Student: What is the target, and where does the binder sit?

Tutor: It is a bacterial protein containing a bifunctional deaminase-reductase C-terminal domain. The site is mostly loops, with some helix, and mixes charged and nonpolar side chains. Every structure and binding effect here is computed, not measured.

Student: The target sequence is: MERADVLDWRGALRRAAVPRAGQGDARTPGSLTPVTVYPDLEFPAAPPERPYVFINMVSTIDGKTISGERHEPVTQLGSRRDHATMHDLERHVQAILIGAETVRATPVINWPAGVLRLAASRTGRLDPNASFFQCSTGEAWVVLPQDAVAAATPGLPLWPVGQSEVDWETFLRELRIHKKVTHLLVEGGSEINAEFLRRDLVDELFLTLAPKIRLGRDLPTYAGGEPLPPGHLMNFDLVSCRPVENEVFLRYRRRTA

The starting binder, a nanobody numbered sequentially along its chain, is: QVQLVESVGGLVQPGDSLRLSCAASGPSPFPPVVAWFRQVPGKEREFVSHISFRGSTKYADSVEGRFTISRDSAKRTVYLQMNTLAPEDTAAYYCAASRIYADGMTRPEDYDSWGQGTLVTVSS

The two are predicted to dock like this:
């Protein structure tokens, strides 16, 4: 499996095989630039019938995950160090899942070679010419409910699962058993993160707090979606908290019983 | 919507074991949390146990150590293994499910789908 450039769906920096313009814009070999925020990054063994699942997001201090408007190309929230940590996380998985809105908002996707590219879509209506589908390495799939197949955009690589809505539990089992995915990274947006959380599908959360305030009553957060029932929360245990300059890098693990 | 079907209960002796199953059918996804409740006539439904997709379990104090809940996602089924049954375990047992998981979730109001119930009788 060949390494590919890391891609942030917000239009972040690309790493290419040729010398990069502005050599200081990407990870540079050396002791000062590649600060390892998550040294010795390891995950527990994946369960036999599902992947180990984790989310990675960057947000402002007030919890917003975009600096522009919805559906606009990504602008910078995190530092180069945050981009490097996303890069590190992407090298630990065999599949990456993003929501359809994130596919539409991300003009260039450069994930490691051989990583499965997964898009969650209720309708299967996506541009088959998007970078997500046109990359030369690995497989891409649109995960959608069976009822949406007939009206889906022609030419998309479809993975129907469930009837009227995606059956994520079954999808995760298929991913583990048939695609041999032991670790799945979910990189947003807010709605797919919420869907995974409310169904208790997530083992760990990674969050970078950028030292910024965005405001915006209706802008997306780490996880939106339907609220949990009143009076109920989902609890997590802190695995690590690493302040580096003005950023904070948080790792949480879903509390068991 | 999801349909929940409990296995047939039964009449057993004190100290016996019994295994109940709850199968989820229909076009909806297998619920992220499935619970068992029980009800003695004239009383409110009492929480027994629940299990989430990731295998997180919770038990009522009265059954902890004697009952074990498990989940088979491939079969869309949850099981309740009831060991060391006593007359006070006599009740109608109901399977319940919710489309949303959260911590806690021990009240009947937390669940949005219910089976028809199955009777378990432990002779005195």

Should I expect P32W with A102T to boost its binding?

Tutor: No, expect a steep predicted decline. The binder's Pro32, in CDR1, rests against target Arg199, and its Ala102, in CDR3, against target Leu228 and His232. The variant has no reliable placement, so contacts cannot say which edit hurts.

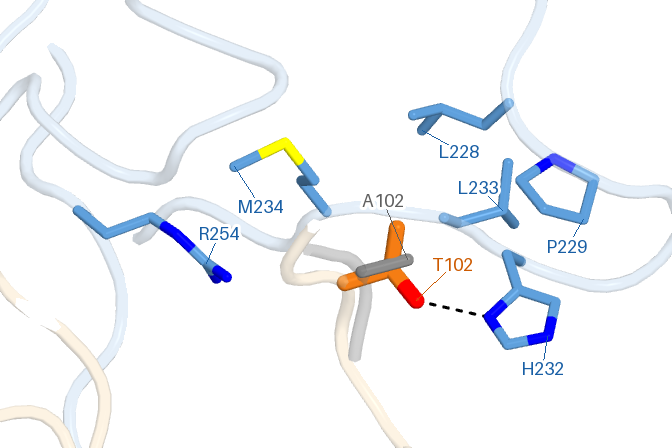
A102T near target Leu228 and His232, with the old side chain gray, the new one orange and target residues blue. These views use one predicted model apiece and draw its polar contacts as dashes; the description keeps to bonds found in a majority of the models.

Student: Do P32L and Y101Q undermine what the current lead does well?

Tutor: Yes, severely, the prediction says. Binder Tyr101 lies against target Asp200 and hydrogen-bonds backbone to backbone with Arg198. Glutamine could keep that bond but lacks the ring, while leucine gives up proline's rigidity. No trustworthy pose emerges to test either idea.

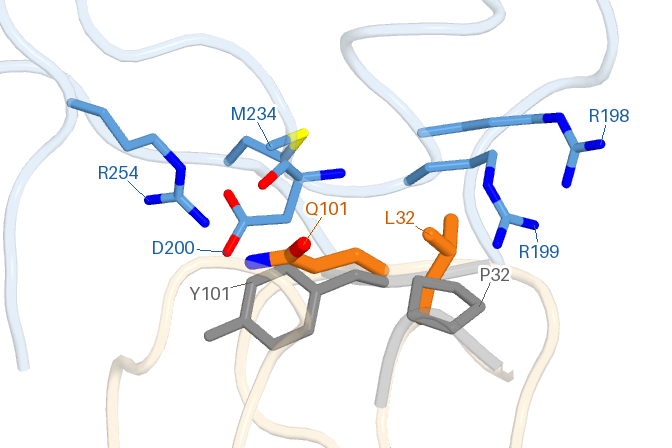
Y101Q and P32L, laid onto the earlier design's pose, near target Arg198, Arg199 and Asp200.

Student: Suppose someone swapped in R107K and D110N. An upgrade?

Tutor: Yes, a predicted upgrade, and both carry forward. In CDR3, neither residue at 107 steadily touches the target. Asn110 keeps the hydrogen bond to target His232 without the charge or the packing. Binder Arg54 gains backbone-involving hydrogen bonds to target Asp200 and Val202, though binder Arg99 loses one to Arg198. The contacts leave the credit unclear.

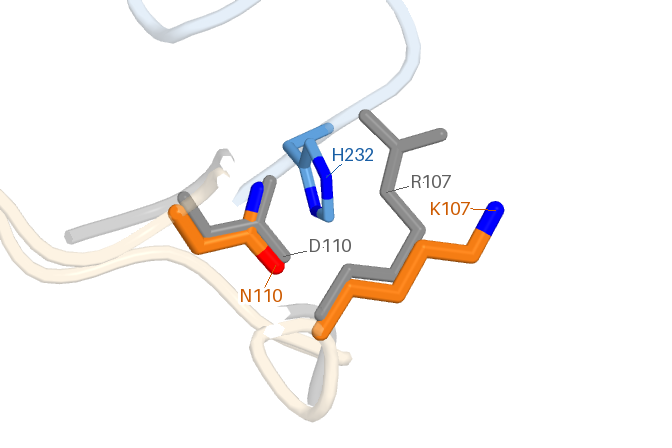
D110N and R107K, with target His232.

Student: Would R54H with R99N boost binding?

Tutor: No, a large decline is likely, with no dependable pose. Binder Arg54, in CDR2, forms salt bridges with target Asp200 and Asp203, and Arg99 with target Glu165. Shorter, largely neutral replacements probably cannot sustain them.

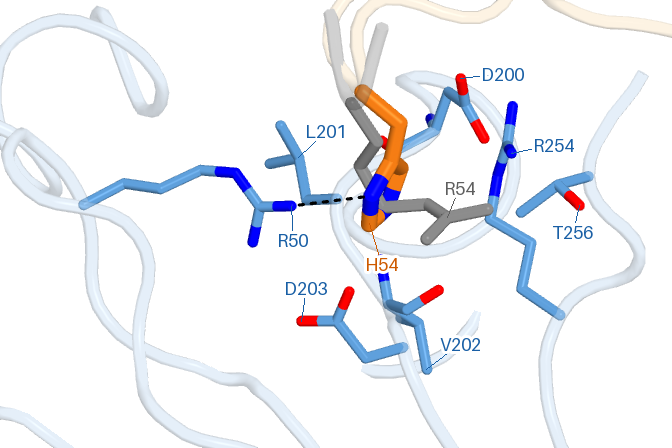
R54H near target Asp200, Val202 and Asp203.

Student: Do S52H and R99G undermine the current lead?

Tutor: Yes, heavily, and the predicted placement becomes uncertain. The binder's small Ser52 hydrogen-bonds to target Asp200, where histidine may be too bulky. Glycine at 99 also removes the charge that pairs with target Glu165.

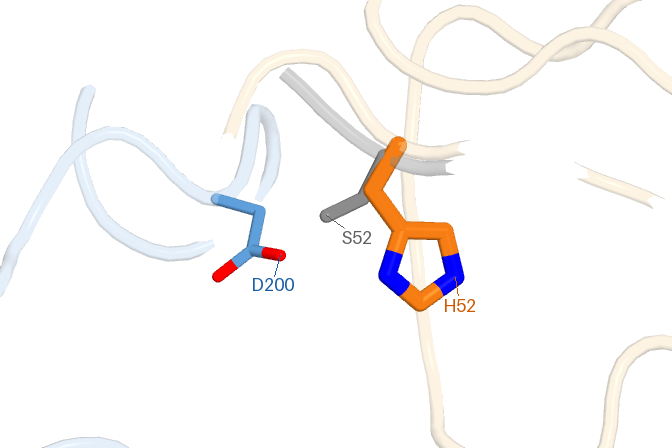
S52H beside target Asp200.

Student: Would swapping in F53Y and M105S be an upgrade?

Tutor: No, a major predicted downgrade. Binder Phe53 nestles among target Arg50, Glu169, Leu172 and Leu201, and binder Met105 touches target His232. One edit adds a hydroxyl and the other removes a long nonpolar side chain. Without a credible pose, this step cannot separate them.

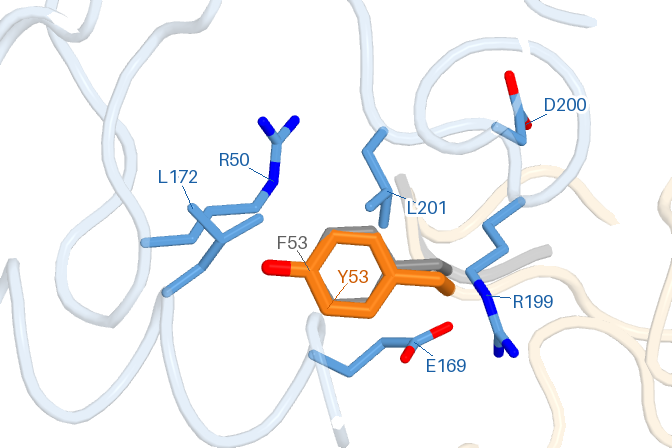
F53Y among target Arg50, Glu169, Leu172 and Leu201.

Student: Should I expect F53Y with A102Y to boost binding?

Tutor: Yes, a boost is likely, and both join the current lead. Tyr53 keeps phenylalanine's neighbors and adds packing and a backbone hydrogen bond with target Asp200. Tyr102 reaches target Pro229 as well as Leu228 and His232, offering them a broad ring. Since Tyr53 is tolerated here, M105S looks the likelier cause of the previous loss.

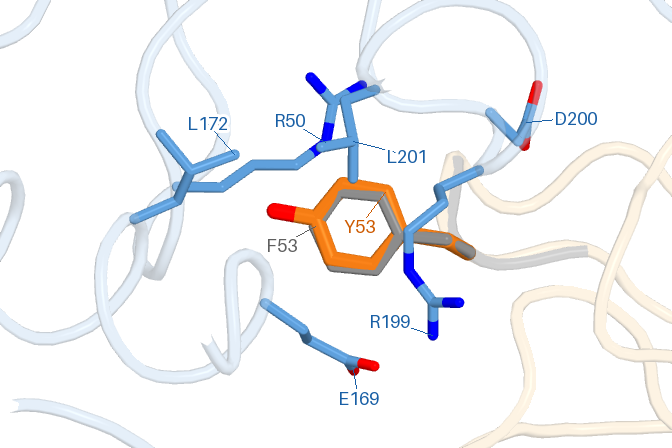
F53Y near target Leu172, Asp200 and Leu201.

Student: Do F30Y and R54D undermine the current lead?

Tutor: Yes, badly, by prediction, leaving no convincing pose. Binder Phe30 leans on target Glu169, and tyrosine adds a hydroxyl there. The stronger suspect is Asp54, which would bring negative charge to target Asp200 and Asp203.

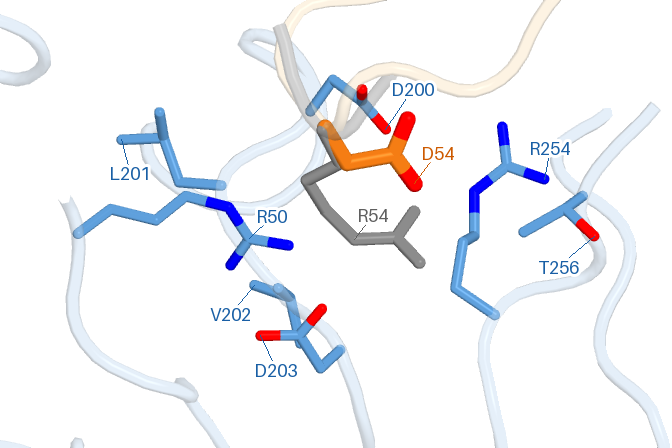
R54D, laid onto the earlier design's pose, near target Asp200 and Asp203.

Student: Suppose we use P29L and S56K. Is that an upgrade?

Tutor: No, a predicted downgrade. Binder Leu29 keeps proline's contacts with target Glu165 and Asp167 and adds Arg199. Binder Lys56 trades serine's hydrogen bond to the backbone of target Ala257 for one to Arg255, but comes close to the positive Arg254. That repulsion may cost, as may binder Phe30 and Ser73 losing their packing against target Glu169.

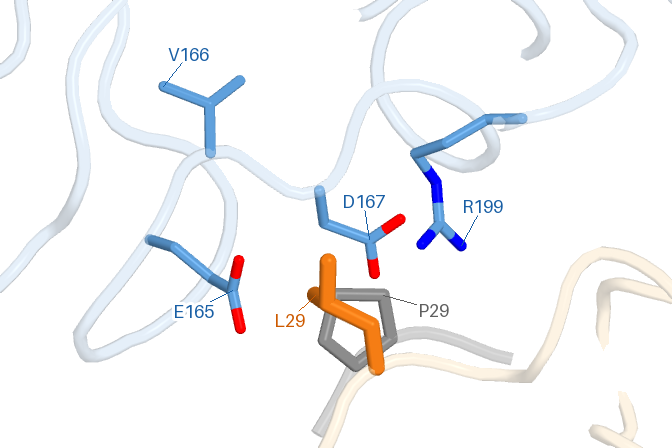
P29L near target Glu165, Asp167 and Arg199.

Student: Should R99P with Y102G boost binding?

Tutor: No, expect a sharp predicted decline and no settled pose. Binder Arg99 only grazes the target in the current lead, but proline could distort CDR3. Glycine at 102 removes the ring covering target Leu228, Pro229 and His232.

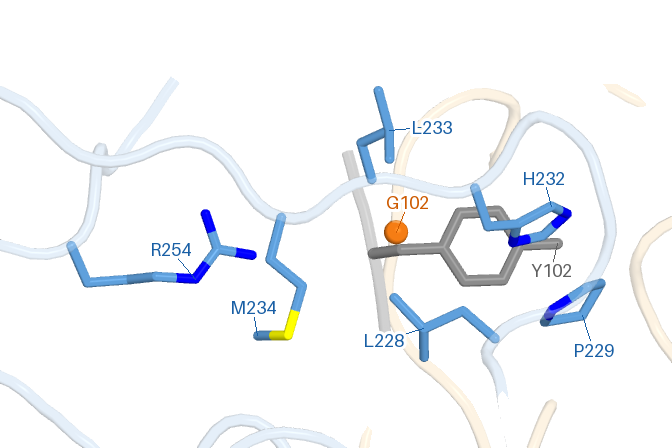
Y102G near target Leu228, Pro229 and His232.

Student: Do P32V and Y102V undermine the current lead?

Tutor: Yes, greatly, and the modelled placement is again unreliable. Valine is nonpolar, but it probably supplies neither proline's backbone constraint beside target Arg199 nor tyrosine's reach toward target Pro229.

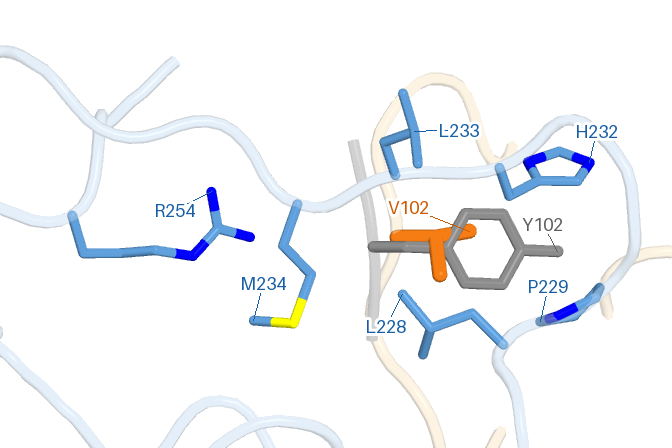
Y102V near target Leu228, Pro229 and His232.

Student: Would F30V with Y102W be an upgrade?

Tutor: No, a large predicted downgrade. Binder Val30 keeps the backbone hydrogen bond to target Arg199 but loses Glu169. Trp102 hydrogen-bonds to target His232 yet leaves Leu228. Binder Tyr53 and Arg54 also lose backbone hydrogen bonds to target Asp200, suggesting that the changed sizes disturb the wider fit.

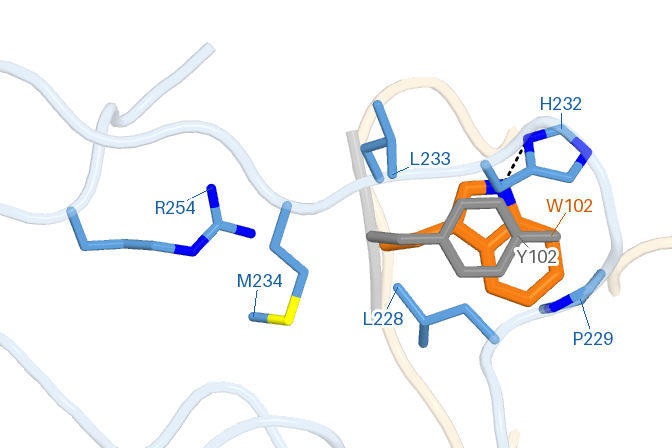
Y102W near target Leu228, Pro229 and His232.

Student: Should I expect P31Q with T57N to boost binding?

Tutor: Yes, a boost is predicted, and both are kept. Gln31 gives up proline's faint contact with target Arg199, and Asn57, like threonine, just brushes target Ala257. The changes lie nearby: binder Ser28 gains a hydrogen bond to target Glu165, and Phe30 settles against target Arg199 and Leu201, while binder Pro29 loses its contacts. Removing a proline may let CDR1 rearrange, though neither edit is isolated.

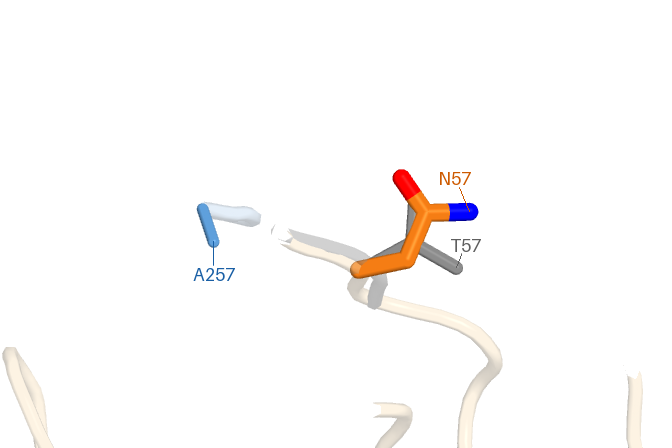
T57N beside target Ala257.

Student: Do P32Q and N110Q undermine the current lead?

Tutor: Yes, deeply, with no firm predicted pose. Binder Asn110 now hardly meets target His232, whereas Pro32 still contacts target Arg199. Every replacement of Pro32 has lost, so I suspect the loop needs its shape, although each came with another edit.

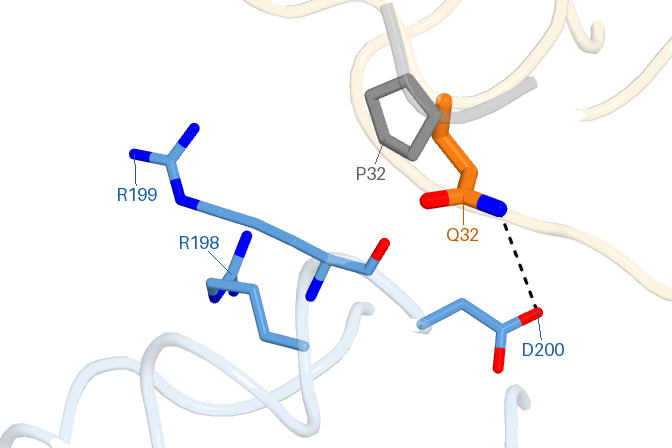
P32Q near target Arg198, Arg199 and Asp200.

Student: Suppose someone swapped in R99I and Y102K. An upgrade?

Tutor: No, a severe predicted downgrade, with the placement in doubt. Binder Arg99 again pairs with target Glu165 in the current lead, which isoleucine cannot do. Lysine at 102 puts a flexible, charged chain where a ring met target Leu228 and Pro229.

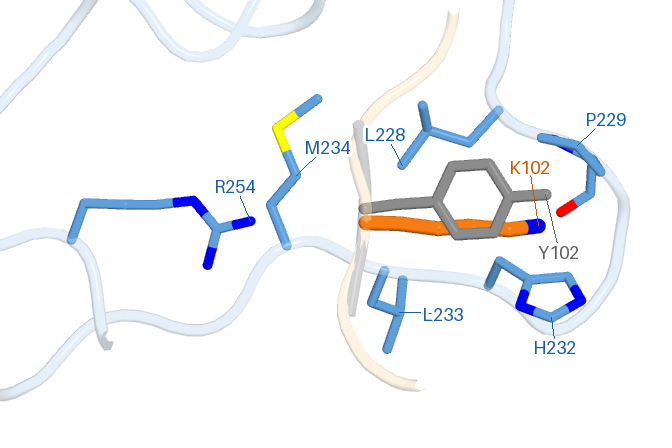
Y102K, laid onto the earlier design's pose, near target Leu228, Pro229 and His232.

Student: Would S52G with R54H boost binding?

Tutor: No, expect a large predicted decline and no secure pose. Glycine lacks the hydroxyl that binder Ser52 offers target Asp200, and histidine probably forfeits the salt bridges to Asp200 and Asp203. Both edits plausibly weaken the same anchor.

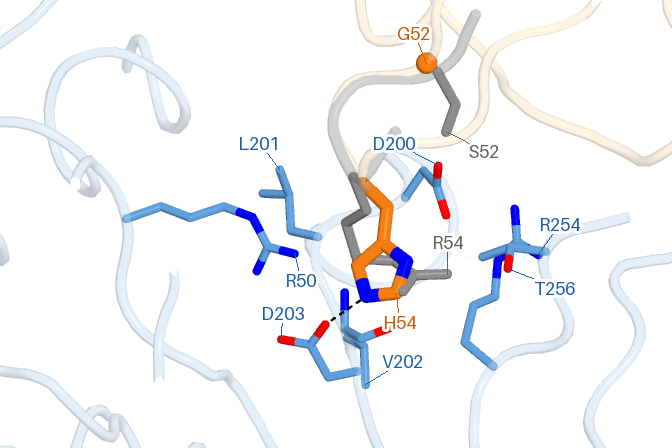
R54H and S52G near target Asp200 and Asp203.

Student: Which design comes out best?

Tutor: The one carrying P31Q, F53Y, T57N, A102Y, R107K and D110N. It is predicted to bind far better than the start, with a confidently modelled interface.

Its sequence is: QVQLVESVGGLVQPGDSLRLSCAASGPSPFQPVVAWFRQVPGKEREFVSHISYRGSNKYADSVEGRFTISRDSAKRTVYLQMNTLAPEDTAAYYCAASRIYYDGMTKPENYDSWGQGTLVTVSS

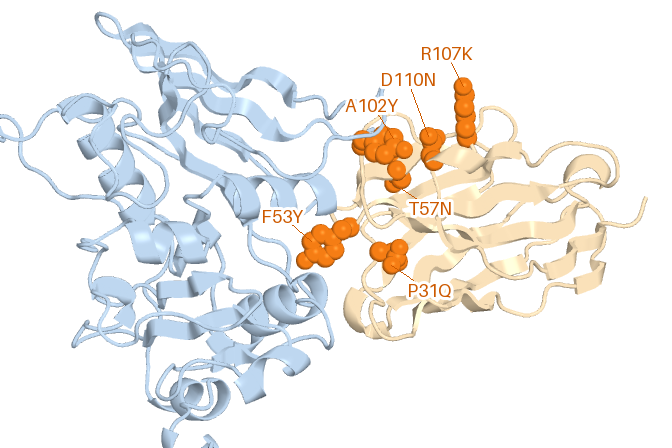
The final complex, with the target pale blue, the binder pale orange and side chains that differ from the start as orange spheres.

Student: So what does this target want from a binder?

Tutor: The predictions favor a CDR2 built around target Asp200: a small hydrogen-bonding serine at 52, an aromatic ring at 53 beside target Leu172 and Leu201, and arginine at 54 reaching Asp203 too. In CDR1, they favor Phe30 and Pro32 against target Arg199. In CDR3, they favor Arg99 near target Glu165 and Tyr102 across target Leu228, Pro229 and His232.

Other binder residues support this in the model. Tyr101 bonds to the backbone of target Arg198, Asp103 pairs with target Arg254, and framework Arg71 and Arg76 pair with target Glu169.

The predictions argue against replacing Pro32, removing the positive charge at 54 or 99, putting lysine at 56, or exchanging Tyr102 for something smaller, charged or bulkier. Because the edits all come in pairs, these single-position preferences remain inferences.